A glutamate on a surface loop stood out at this site, where a strand, a loop and a helix of the starting binder converged. The target was a bacterial cupin type-2 domain-containing protein, and the binder a 94-residue minibinder. All structures and binding effects described here were predicted by computation, and none was measured in an experiment.

Target sequence: MELTTKANFPRAGMSGDAPMKHYQYDSGEKYTPFNHFEMTTQVMFNPDSGSDKMNFTLSTLCKGAGSNDEVHDFSDQIFYMVKGSMKMFSQGKLIAHLHQGDAILVKAGEPHSVINDSDEPCVYNAITVPPLPKTH

Starting binder: MKKIKSLYGVIKKYKESEENPRPYKINVYLNGKKIATGEFRKLENAEEMLYIYVDQYEQQYGIKFEPTDEPFEDDDGEQLLAMKIPDSFLEEEE

In silico complex, binder last:
């Protein structure tokens, strides 16, 4: 019978590459994505900055902001409304009017677009699983 | 938190074209590094977004922006609005 000795634990946290990542609110680079208008997005986590399992973004939409039609062949997306409201369409048909606290799951292969047709800005998170391919 | 040496944001209008359909652009710089951009069809939305950024930075860093007519970015854009932290804020950090 082999006896186990005291296990050696690696030293924690001394190199600065912690396994947890903290995104401080509004610290990301903000930009207007392709195929979107009157809004900006910031990356919270993606394969370059925390996880190879998803993209996680925060988007702020002025009134009249939104996107043209998009489809992601291999990724599901969750849109979660942090503030305000927006409408989601698929191929010209209204699918949902999303309000603060609401979420919608867009399955891989489902065309979708969004519009903030209210008089106030709205804010949503988007979670994309698996991550989208990098664009060139 | 890094010490802030400069923080400013600017809205410029560039020539509108099929290749540039969102001519109103925001840029924000922290210590010379671009930390935010945005491209807009409408000036009122660019202004609203810049003020959203400004409010967040004021809360995050405990600072106060003020408008300025100082020119920023030596390029072909027409500067329409700029905001910066004032010199008096920088003096108080001694």
């Amino acid at each position: 019978m082999e006896l186990t000795t005291k296990a050696n634990f690696p030293r924690a946290g001394m190199s600065g590459d912690a396994p947890m990542k903290h995104y401080q609110y509004d610290s990301g680079e903000k930009y207007t994505p392709f195929n979107h208008f009157e809004m900006t997005t910031q990356v919270m986590f993606n394969p370059d900055s925390g996880s190879d399992k998803m993209n996680f973004t925060l988007s702020t939409l002025c009134k009249g902001a939104g996107s043209n039609d998009e489809v992601h062949d291999f990724s599901d997306q969750i849109f979660y409304m942090v503030k305000g409201s927006m409408k989601m369409f698929s191929q010209g048909k209204l699918i949902a009017h999303l309000h603060q606290g609401d979420a919608i799951l867009v399955k891989a292969g489902e065309p979708h677009s969004v519009i903030n047709d209210s008089d106030e800005p709205c804010v949503y998170n988007a979670i994309t699983v698996p991550p989208l391919p990098k664009t060139h | 938190m890094k010490k802030i040496k400069s923080l400013y944001g600017v809205i410029k209008k560039y020539k509108e074209s099929e290749e540039n359909p969102r001519p109103y652009k925001i840029n924000v710089y922290l210590n010379g590094k671009k930390i935010a951009t945005g491209e807009f069809r409408k000036l009122e939305n660019a202004e609203e977004m810049l003020y959203i950024y400004v409010d967040q930075y004021e809360q995050q860093y405990g600072i106060k922006f003020e408008p300025t007519d100082e020119p920023f970015e030596d390029d072909d854009g027409e500067q329409l609005l700029a905001m910066k932290i004032p010199d008096s804020f920088l003096e108080e950090e001694e």

That glutamate was target Glu38. The binder's third strand ran beside target Lys30 and Thr32, while its first helix lay across target Met39, Thr40, Thr60 and Cys62. All mutations were in the binder, and each mutant was made from and compared with the incumbent, the best design so far.

## Mutant 1: positions 37 and 48

The mutations were Thr37 to Tyr and Glu48 to Asp. Thr37 had hydrogen-bonded to the backbone of target Lys30, and Glu48 had rested against target Pro121. The pair was predicted to be tolerated, without benefit, so the starting design stayed. Tyr37 paired its backbone with target Lys30 and Tyr31, while the shorter Asp48 made no lasting contact; gain and loss may have cancelled.

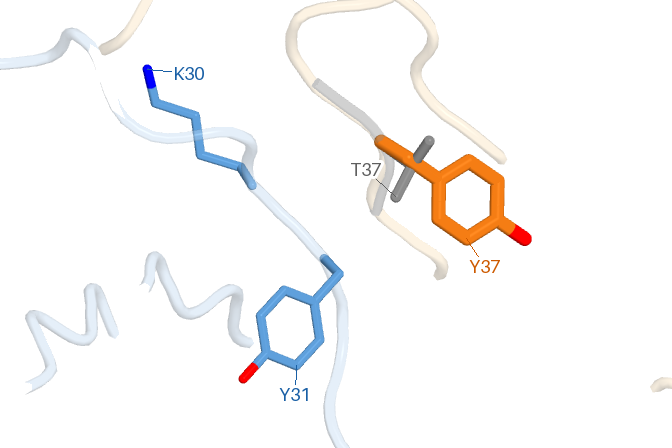
Thr37 to Tyr, with the old side chain gray, the new one orange, and target Lys30 and Tyr31 blue. The close-ups each come from a single predicted structure, whose polar contacts are dashed; only those that persist from model to model count as bonds in the text.

## Mutant 2: positions 36 and 60

Ala36 to Asp came with Gln60 to Phe. Ala36 had touched target Lys30, and Gln60 had grazed target Tyr25 and Asp26. The modelled interface improved, and this mutant became the incumbent. Asp36 formed a salt bridge with target Lys30 and a hydrogen bond to its backbone, whereas Phe60 only brushed target Gln24. Charge pairing seemed the likelier cause, though it was not tested alone.

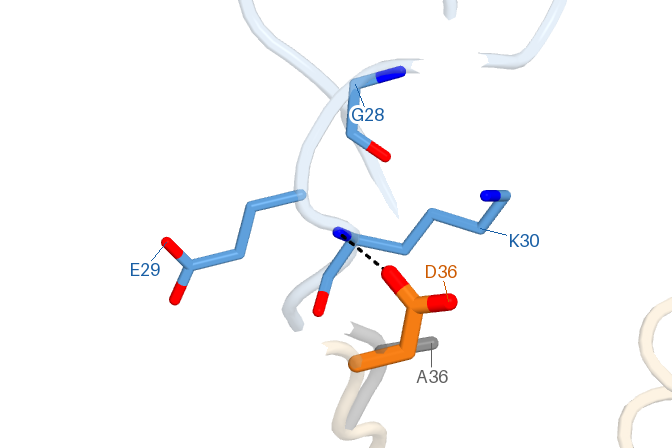
Ala36 to Asp beside target Gly28, Glu29 and Lys30.

## Mutant 3: positions 41, 45 and 56

This mutant combined Arg41 to Gln, Asn45 to Lys and Gln56 to Lys. On the target, Arg41 had contacted Phe37 and Glu38, Asn45 had hydrogen-bonded to Glu38 and the Lys63 backbone, and Gln56 had touched Asp26. It was a far poorer predicted binder and was dropped. No reliable binding arrangement emerged, so contacts could not explain why.

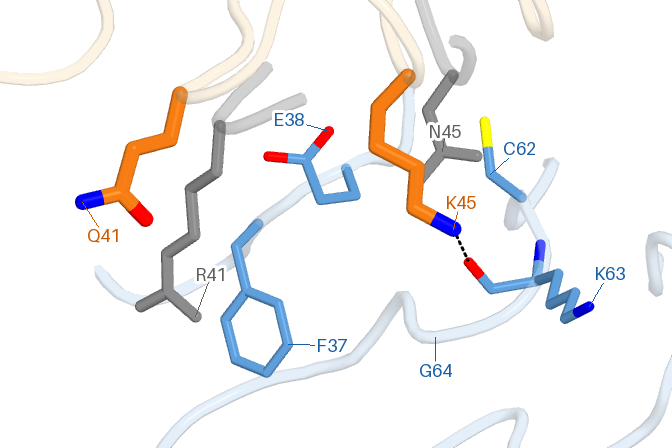
Asn45 to Lys and Arg41 to Gln near target Phe37, Glu38, Cys62 and Lys63.

## Mutant 4: positions 22 and 53

Arg22 to Met was paired with Tyr53 to Trp. Arg22 had touched target Thr32 and bonded to the backbone of target Pro33 and His36; Tyr53 had leaned on target Lys30. Predicted to be advantageous, both mutations were carried forward.

The binder shifted, with Met22 against target Phe37 and Trp53 spanning target Lys30 and Thr40. Binder Thr37 and Tyr61 gained hydrogen bonds to the target backbone, although Asn45 stopped packing against target Glu38. A flexible nonpolar chain beside an aromatic ring, together with the broader indole, plausibly buried more surface.

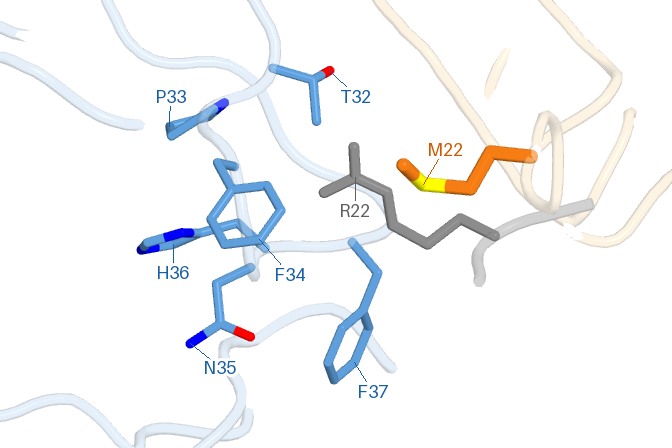
Arg22 to Met beside the target loop from Thr32 to Phe37.

## Mutant 5: positions 41 and 49

Here the mutations were Arg41 to Phe and Met49 to Trp. Arg41 had lain against target Phe37 and Glu38, and Met49 among target Met39, Thr40, Thr60 and Cys62. The combination was expected to hurt severely and was discarded. The binder could not be placed with confidence; perhaps a rigid indole was too bulky for the methionine's niche.

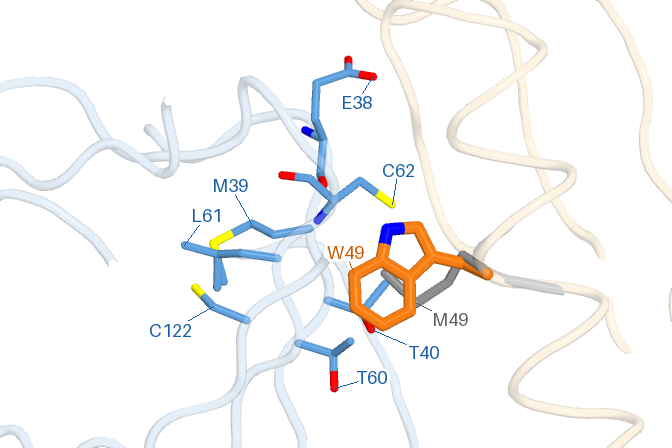
Met49 to Trp, overlaid on the incumbent's pose, near target Met39, Thr40, Thr60 and Cys62.

## Mutant 6: positions 42 and 49

Lys42 to His accompanied Met49 to Thr. The Lys42 backbone had bonded to target Glu38, and Met49 had covered the patch around target Thr40 and Thr60. The modelled interface deteriorated sharply, leaving the incumbent in place. His42 kept the backbone bond and added another to target Glu38, but Thr49 only skimmed target Thr40 and Cys62. Short, branched threonine probably lacked the reach to fill the space.

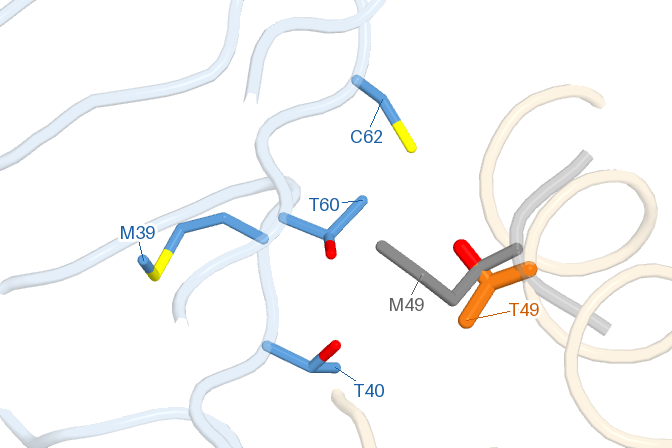
Met49 to Thr facing target Met39, Thr40, Thr60 and Cys62.

## Mutant 7: positions 36 and 45

This mutant carried Asp36 to Ala and Asn45 to His. In the incumbent, Asp36 formed salt bridges with target Arg11 and Lys30, and Asn45 linked target Glu38 to the Lys63 backbone. The pair was predicted to be highly damaging and was not kept.

The binder moved, and Ala36 offered no charge. His45 still bonded to target Glu38 but not to Lys63, which also lost its salt bridge with binder Glu44. Losing polar links in both regions likely outweighed some new packing elsewhere.

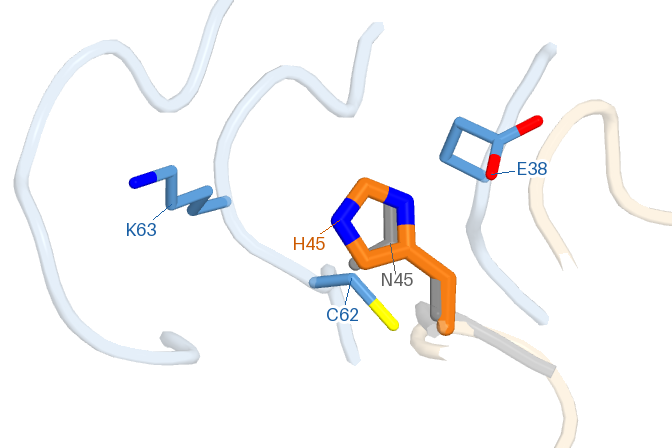
Asn45 to His beside target Glu38, Cys62 and Lys63.

## Mutant 8: positions 45 and 52

Asn45 to Pro was joined by Ile52 to Leu. Asn45 had bonded to target Glu38 and Lys63, and Ile52 had sat against target Pro121. A much poorer predicted binder resulted, and the incumbent stood. Pro45 touched target Glu38 and Cys62 without hydrogen bonds, Leu52 merely grazed target Thr60, and binder Glu44 lost its salt bridge. Proline, lacking a hydrogen-bond donor, may also have disturbed the helix.

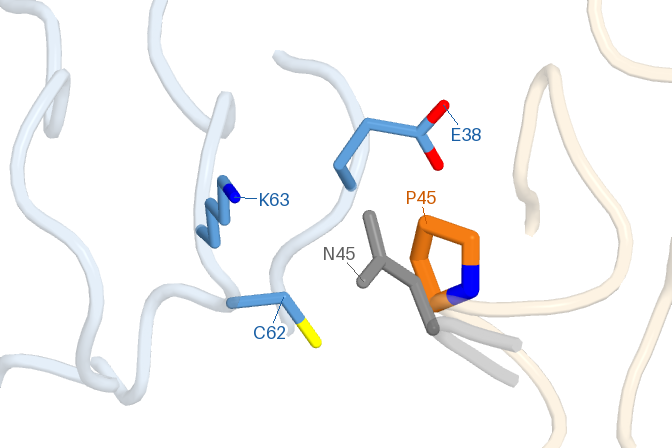
Asn45 to Pro with target Glu38, Cys62 and Lys63.

## Mutant 9: positions 30, 36 and 40

The mutations were Leu30 to Ile, Asp36 to Leu and Phe40 to Asp. On the target, Leu30 had brushed Arg11 and Ala12, Asp36 had paired with Arg11 and Lys30, and Phe40 had rested on Glu38. Together they were expected to hurt greatly, and none was retained. No dependable complex was modelled. Leucine could not form salt bridges, and Asp40 may have repelled target Glu38.

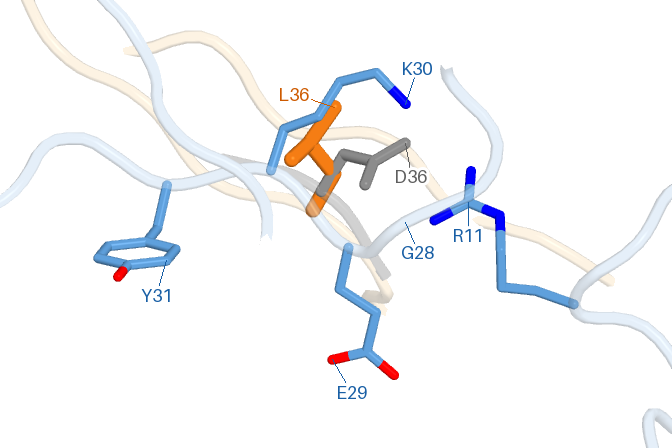
Asp36 to Leu, overlaid on the incumbent's pose, near target Arg11 and Lys30.

## Mutant 10: positions 7, 56 and 65

Leu7 to Val, Gln56 to Ile and Phe65 to Tyr came together. Leu7 had touched target Phe9, Gln56 had met target Tyr25 and Asp26, and Phe65 had lacked a stable partner. This was a better predicted binder and became the incumbent.

Val7 and Ile56 kept the same partners, and Tyr65 lightly touched target Phe9. Binder Ile35 now reached target Arg11, while binder Tyr57 packed against target Pro10 and bonded to its backbone. Nonpolar isoleucine may have suited the target's tyrosine ring, but no single mutation could be credited.

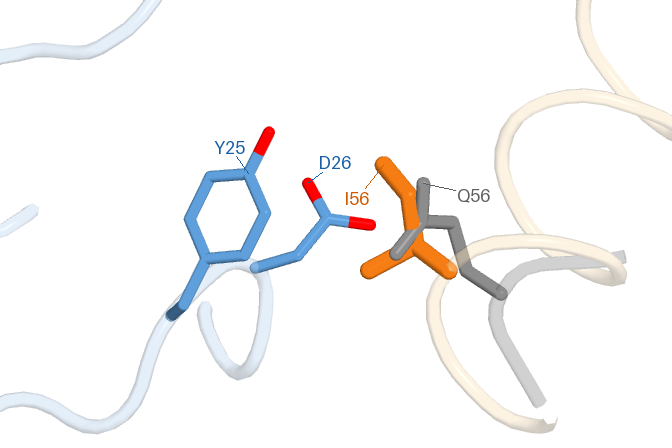
Gln56 to Ile against target Tyr25 and Asp26.

## Mutant 11: positions 40 and 41

Phe40 to Thr and Arg41 to Pro altered neighbours that had both contacted target Glu38, with Arg41 also touching target Phe37. They were predicted to be very damaging and were set aside. The binder's placement was uncertain. Removing the aromatic ring and, through proline, a backbone NH could have undone the fit around the glutamate.

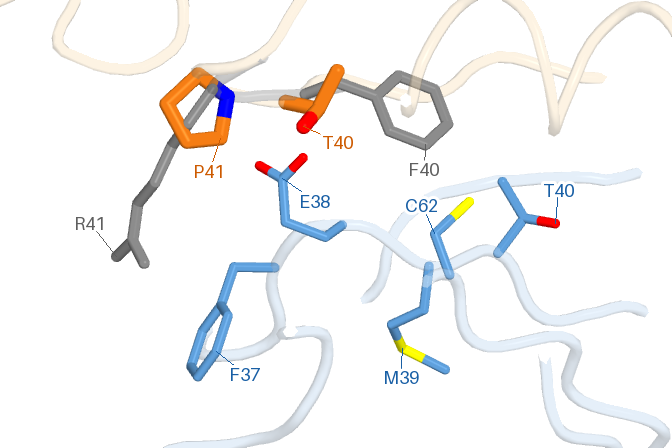
Phe40 to Thr and Arg41 to Pro, overlaid on the incumbent's pose, near target Phe37 and Glu38.

## Mutant 12: positions 41, 53 and 90

This mutant combined Arg41 to Lys, Trp53 to Phe and Leu90 to Ile. On the target, Arg41 had contacted Phe37 and Glu38, Trp53 had covered Lys30 and Thr40, and Leu90 had skimmed Thr5 and Lys6. The modelled interface deteriorated markedly, so the incumbent remained.

Lys41 no longer touched target Phe37, Phe53 missed target Thr40, and Ile90 had no steady partner. Binder Tyr57 also lost its bonds to the target backbone. Keeping each residue's chemical class apparently could not make up for differences in size and shape.

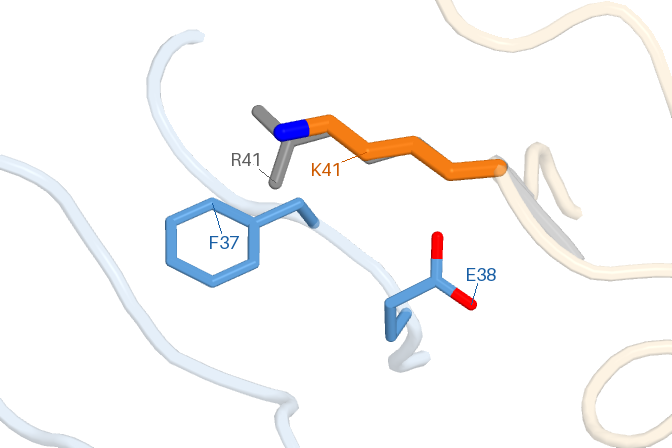
Arg41 to Lys beside target Phe37 and Glu38.

## Mutant 13: positions 49 and 57

Met49 to Gln was coupled with Tyr57 to Met. Met49 had occupied the patch around target Thr40, while Tyr57 had touched target Phe9 and bonded to the backbone of target Pro10 and Asp26. This far poorer predicted binder was rejected. It gave no trustworthy contacts, though burying a polar amide and removing the tyrosine hydroxyl were both plausible costs.

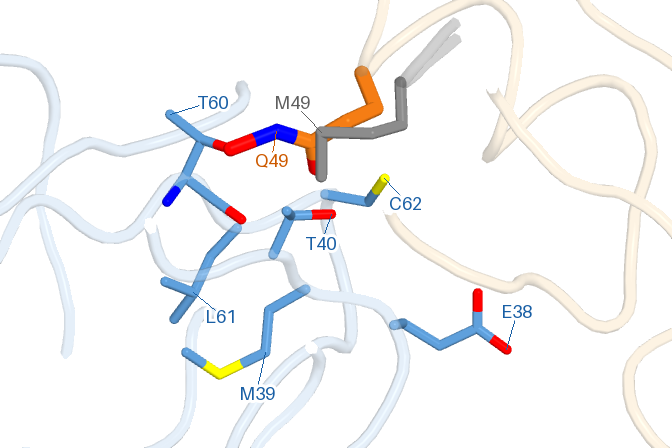
Met49 to Gln among target Met39, Thr40, Thr60 and Cys62.

## Mutant 14: positions 85 and 89

Ile85 to Phe and Phe89 to Ala lay in the binder's tail. Ile85 had pressed on target Phe9, and Phe89 had brushed target Thr5, Lys6 and Ala7. The pair was expected to hurt badly and was dropped. The binder shifted, neither new residue held a contact, and binder Ile4, Val7 and Ile35 all lost target Phe9. The tail may have supported that whole hydrophobic cluster.

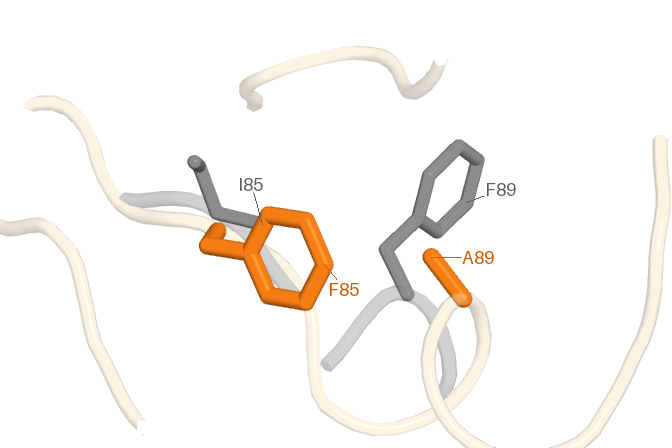
Ile85 to Phe and Phe89 to Ala, with the old binder laid onto the new pose and no target residue near enough to draw.

## Mutant 15: positions 88, 90 and 91

The mutations were Ser88 to Arg, Leu90 to Ala and Glu91 to Asp. The Ser88 backbone had bonded to target Lys6, which the other two had only grazed. Predicted binding was essentially unchanged, and the incumbent was kept. None of the new residues held a contact, suggesting that these peripheral interactions mattered little. Target Phe9 lost binder Ile85 but gained binder Leu30.

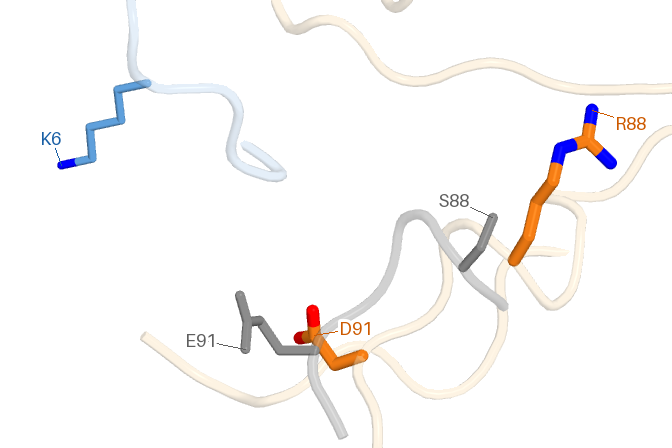
Ser88 to Arg and Glu91 to Asp near target Lys6.

## Mutant 16: positions 36 and 48

Asp36 to Gln came with Glu48 to Phe. Asp36 had bridged target Arg11 and Lys30, and Glu48 had touched target Pro121. The modelled interface deteriorated, and neither mutation was adopted. Phe48 still met target Pro121, and Gln36 touched target Lys30 without salt bridges, while binder Ile35 and Ile52 lost packing. The missing negative charge was a likely contributor.

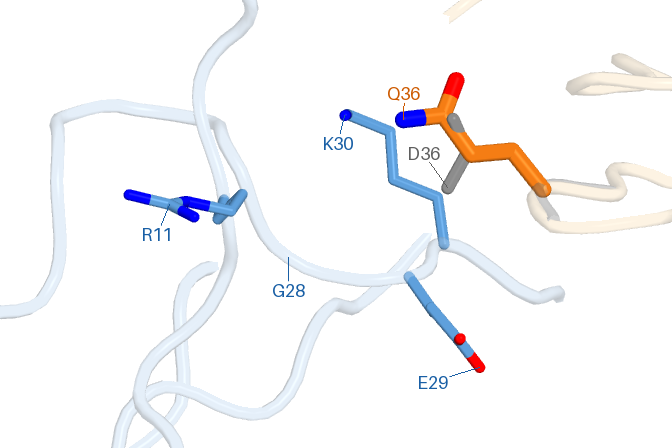
Asp36 to Gln beside target Arg11, Gly28, Glu29 and Lys30.

## Mutant 17: positions 49 and 58

Met49 to Asn and Glu58 to Tyr both fell in the first helix. Met49 had nestled against the target's strands, whereas Glu58 had made no lasting contact. Predicted to be severely damaging, the pair was discarded. No convincing pose was found; asparagine was probably too short and polar to replace methionine.

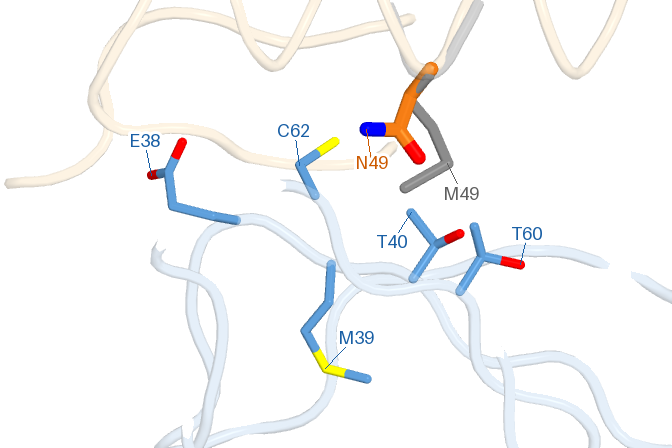
Met49 to Asn, overlaid on the incumbent's pose, near target Met39, Thr40, Thr60 and Cys62.

## Mutant 18: positions 45 and 62

Asn45 to Met accompanied Gly62 to Leu. Asn45 had bonded to target Glu38 and Lys63, while Gly62, in a binder loop, had no stable target partner. The mutant was a much poorer predicted binder and was not retained. Its position on the target was unresolved. Methionine could not reproduce the amide's hydrogen bonds, and replacing glycine may have strained the loop.

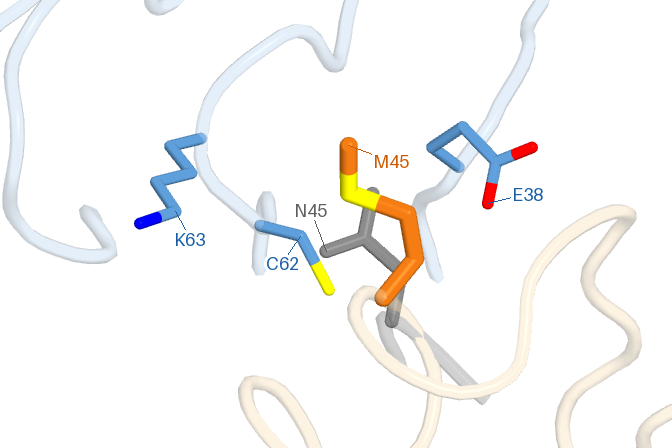
Asn45 to Met near target Glu38, Cys62 and Lys63.

## Mutant 19: positions 40, 52 and 61

This mutant carried Phe40 to His, Ile52 to Val and Tyr61 to Glu. On the target, Phe40 had touched Glu38, Ile52 had met Pro121, and Tyr61 had contacted Pro10 and the Tyr25 backbone. The set was expected to hurt greatly, and the incumbent stayed. No reliable contacts could be read, but each mutation reduced nonpolar surface, which may have loosened the packing.

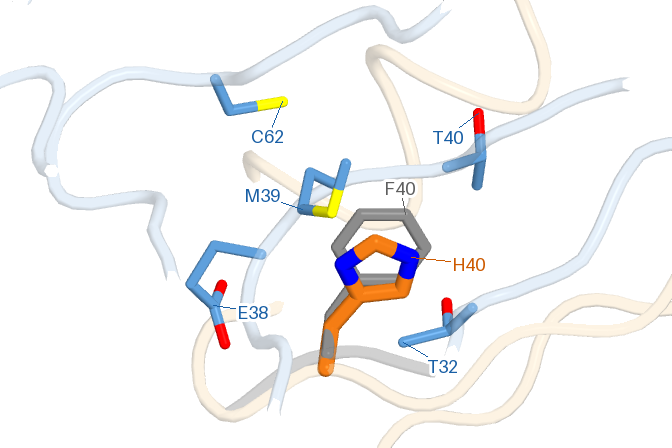
Phe40 to His, overlaid on the incumbent's pose, near target Thr32, Glu38 and Thr40.

## What the predictions favored

The best design was mutant 10, a far better predicted binder than the start, with a confidently modelled interface. It carried Leu7 to Val, Arg22 to Met, Ala36 to Asp, Tyr53 to Trp, Gln56 to Ile, Gln60 to Phe and Phe65 to Tyr.

Final binder: MKKIKSVYGVIKKYKESEENPMPYKINVYLNGKKIDTGEFRKLENAEEMLYIWVDIYEQFYGIKYEPTDEPFEDDDGEQLLAMKIPDSFLEEEE

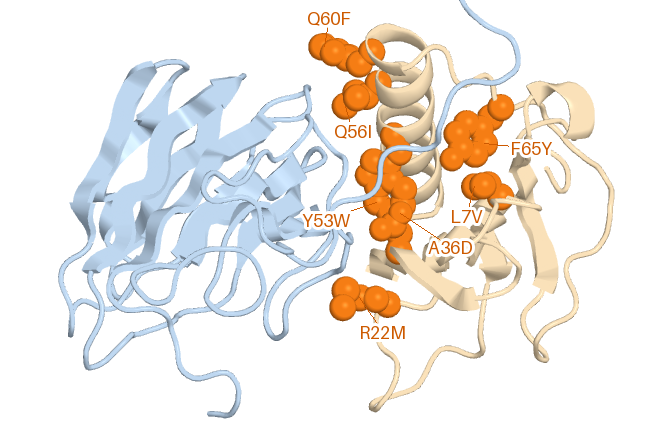
The final complex, with the target pale blue, the binder pale orange, and side chains that differ from the start as orange spheres.

Because mutations always came in groups, preferences at single positions remained inferences. On the binder's helix, the predictions favored a long, flexible, nonpolar Met49 against the target's strands, a broad Trp53 over target Lys30 and Thr40, and a small amide, Asn45, linking target Glu38 and Lys63. Along the third strand and the following loop, they favored acidic Asp36 between target Arg11 and Lys30, backbone pairing at position 37, and aromatic Phe40 and long Arg41 around target Glu38. Aliphatic side chains around target Phe9, with binder Tyr57 and Tyr61 bonding to the target backbone, completed the interface.

The predictions tolerated changes at the tip of the binder's tail. They disfavored mutants that removed the charge at position 36, replaced Phe40, Arg41 or Asn45, put a short, polar or bulky residue at position 49, or broke up the cluster around target Phe9.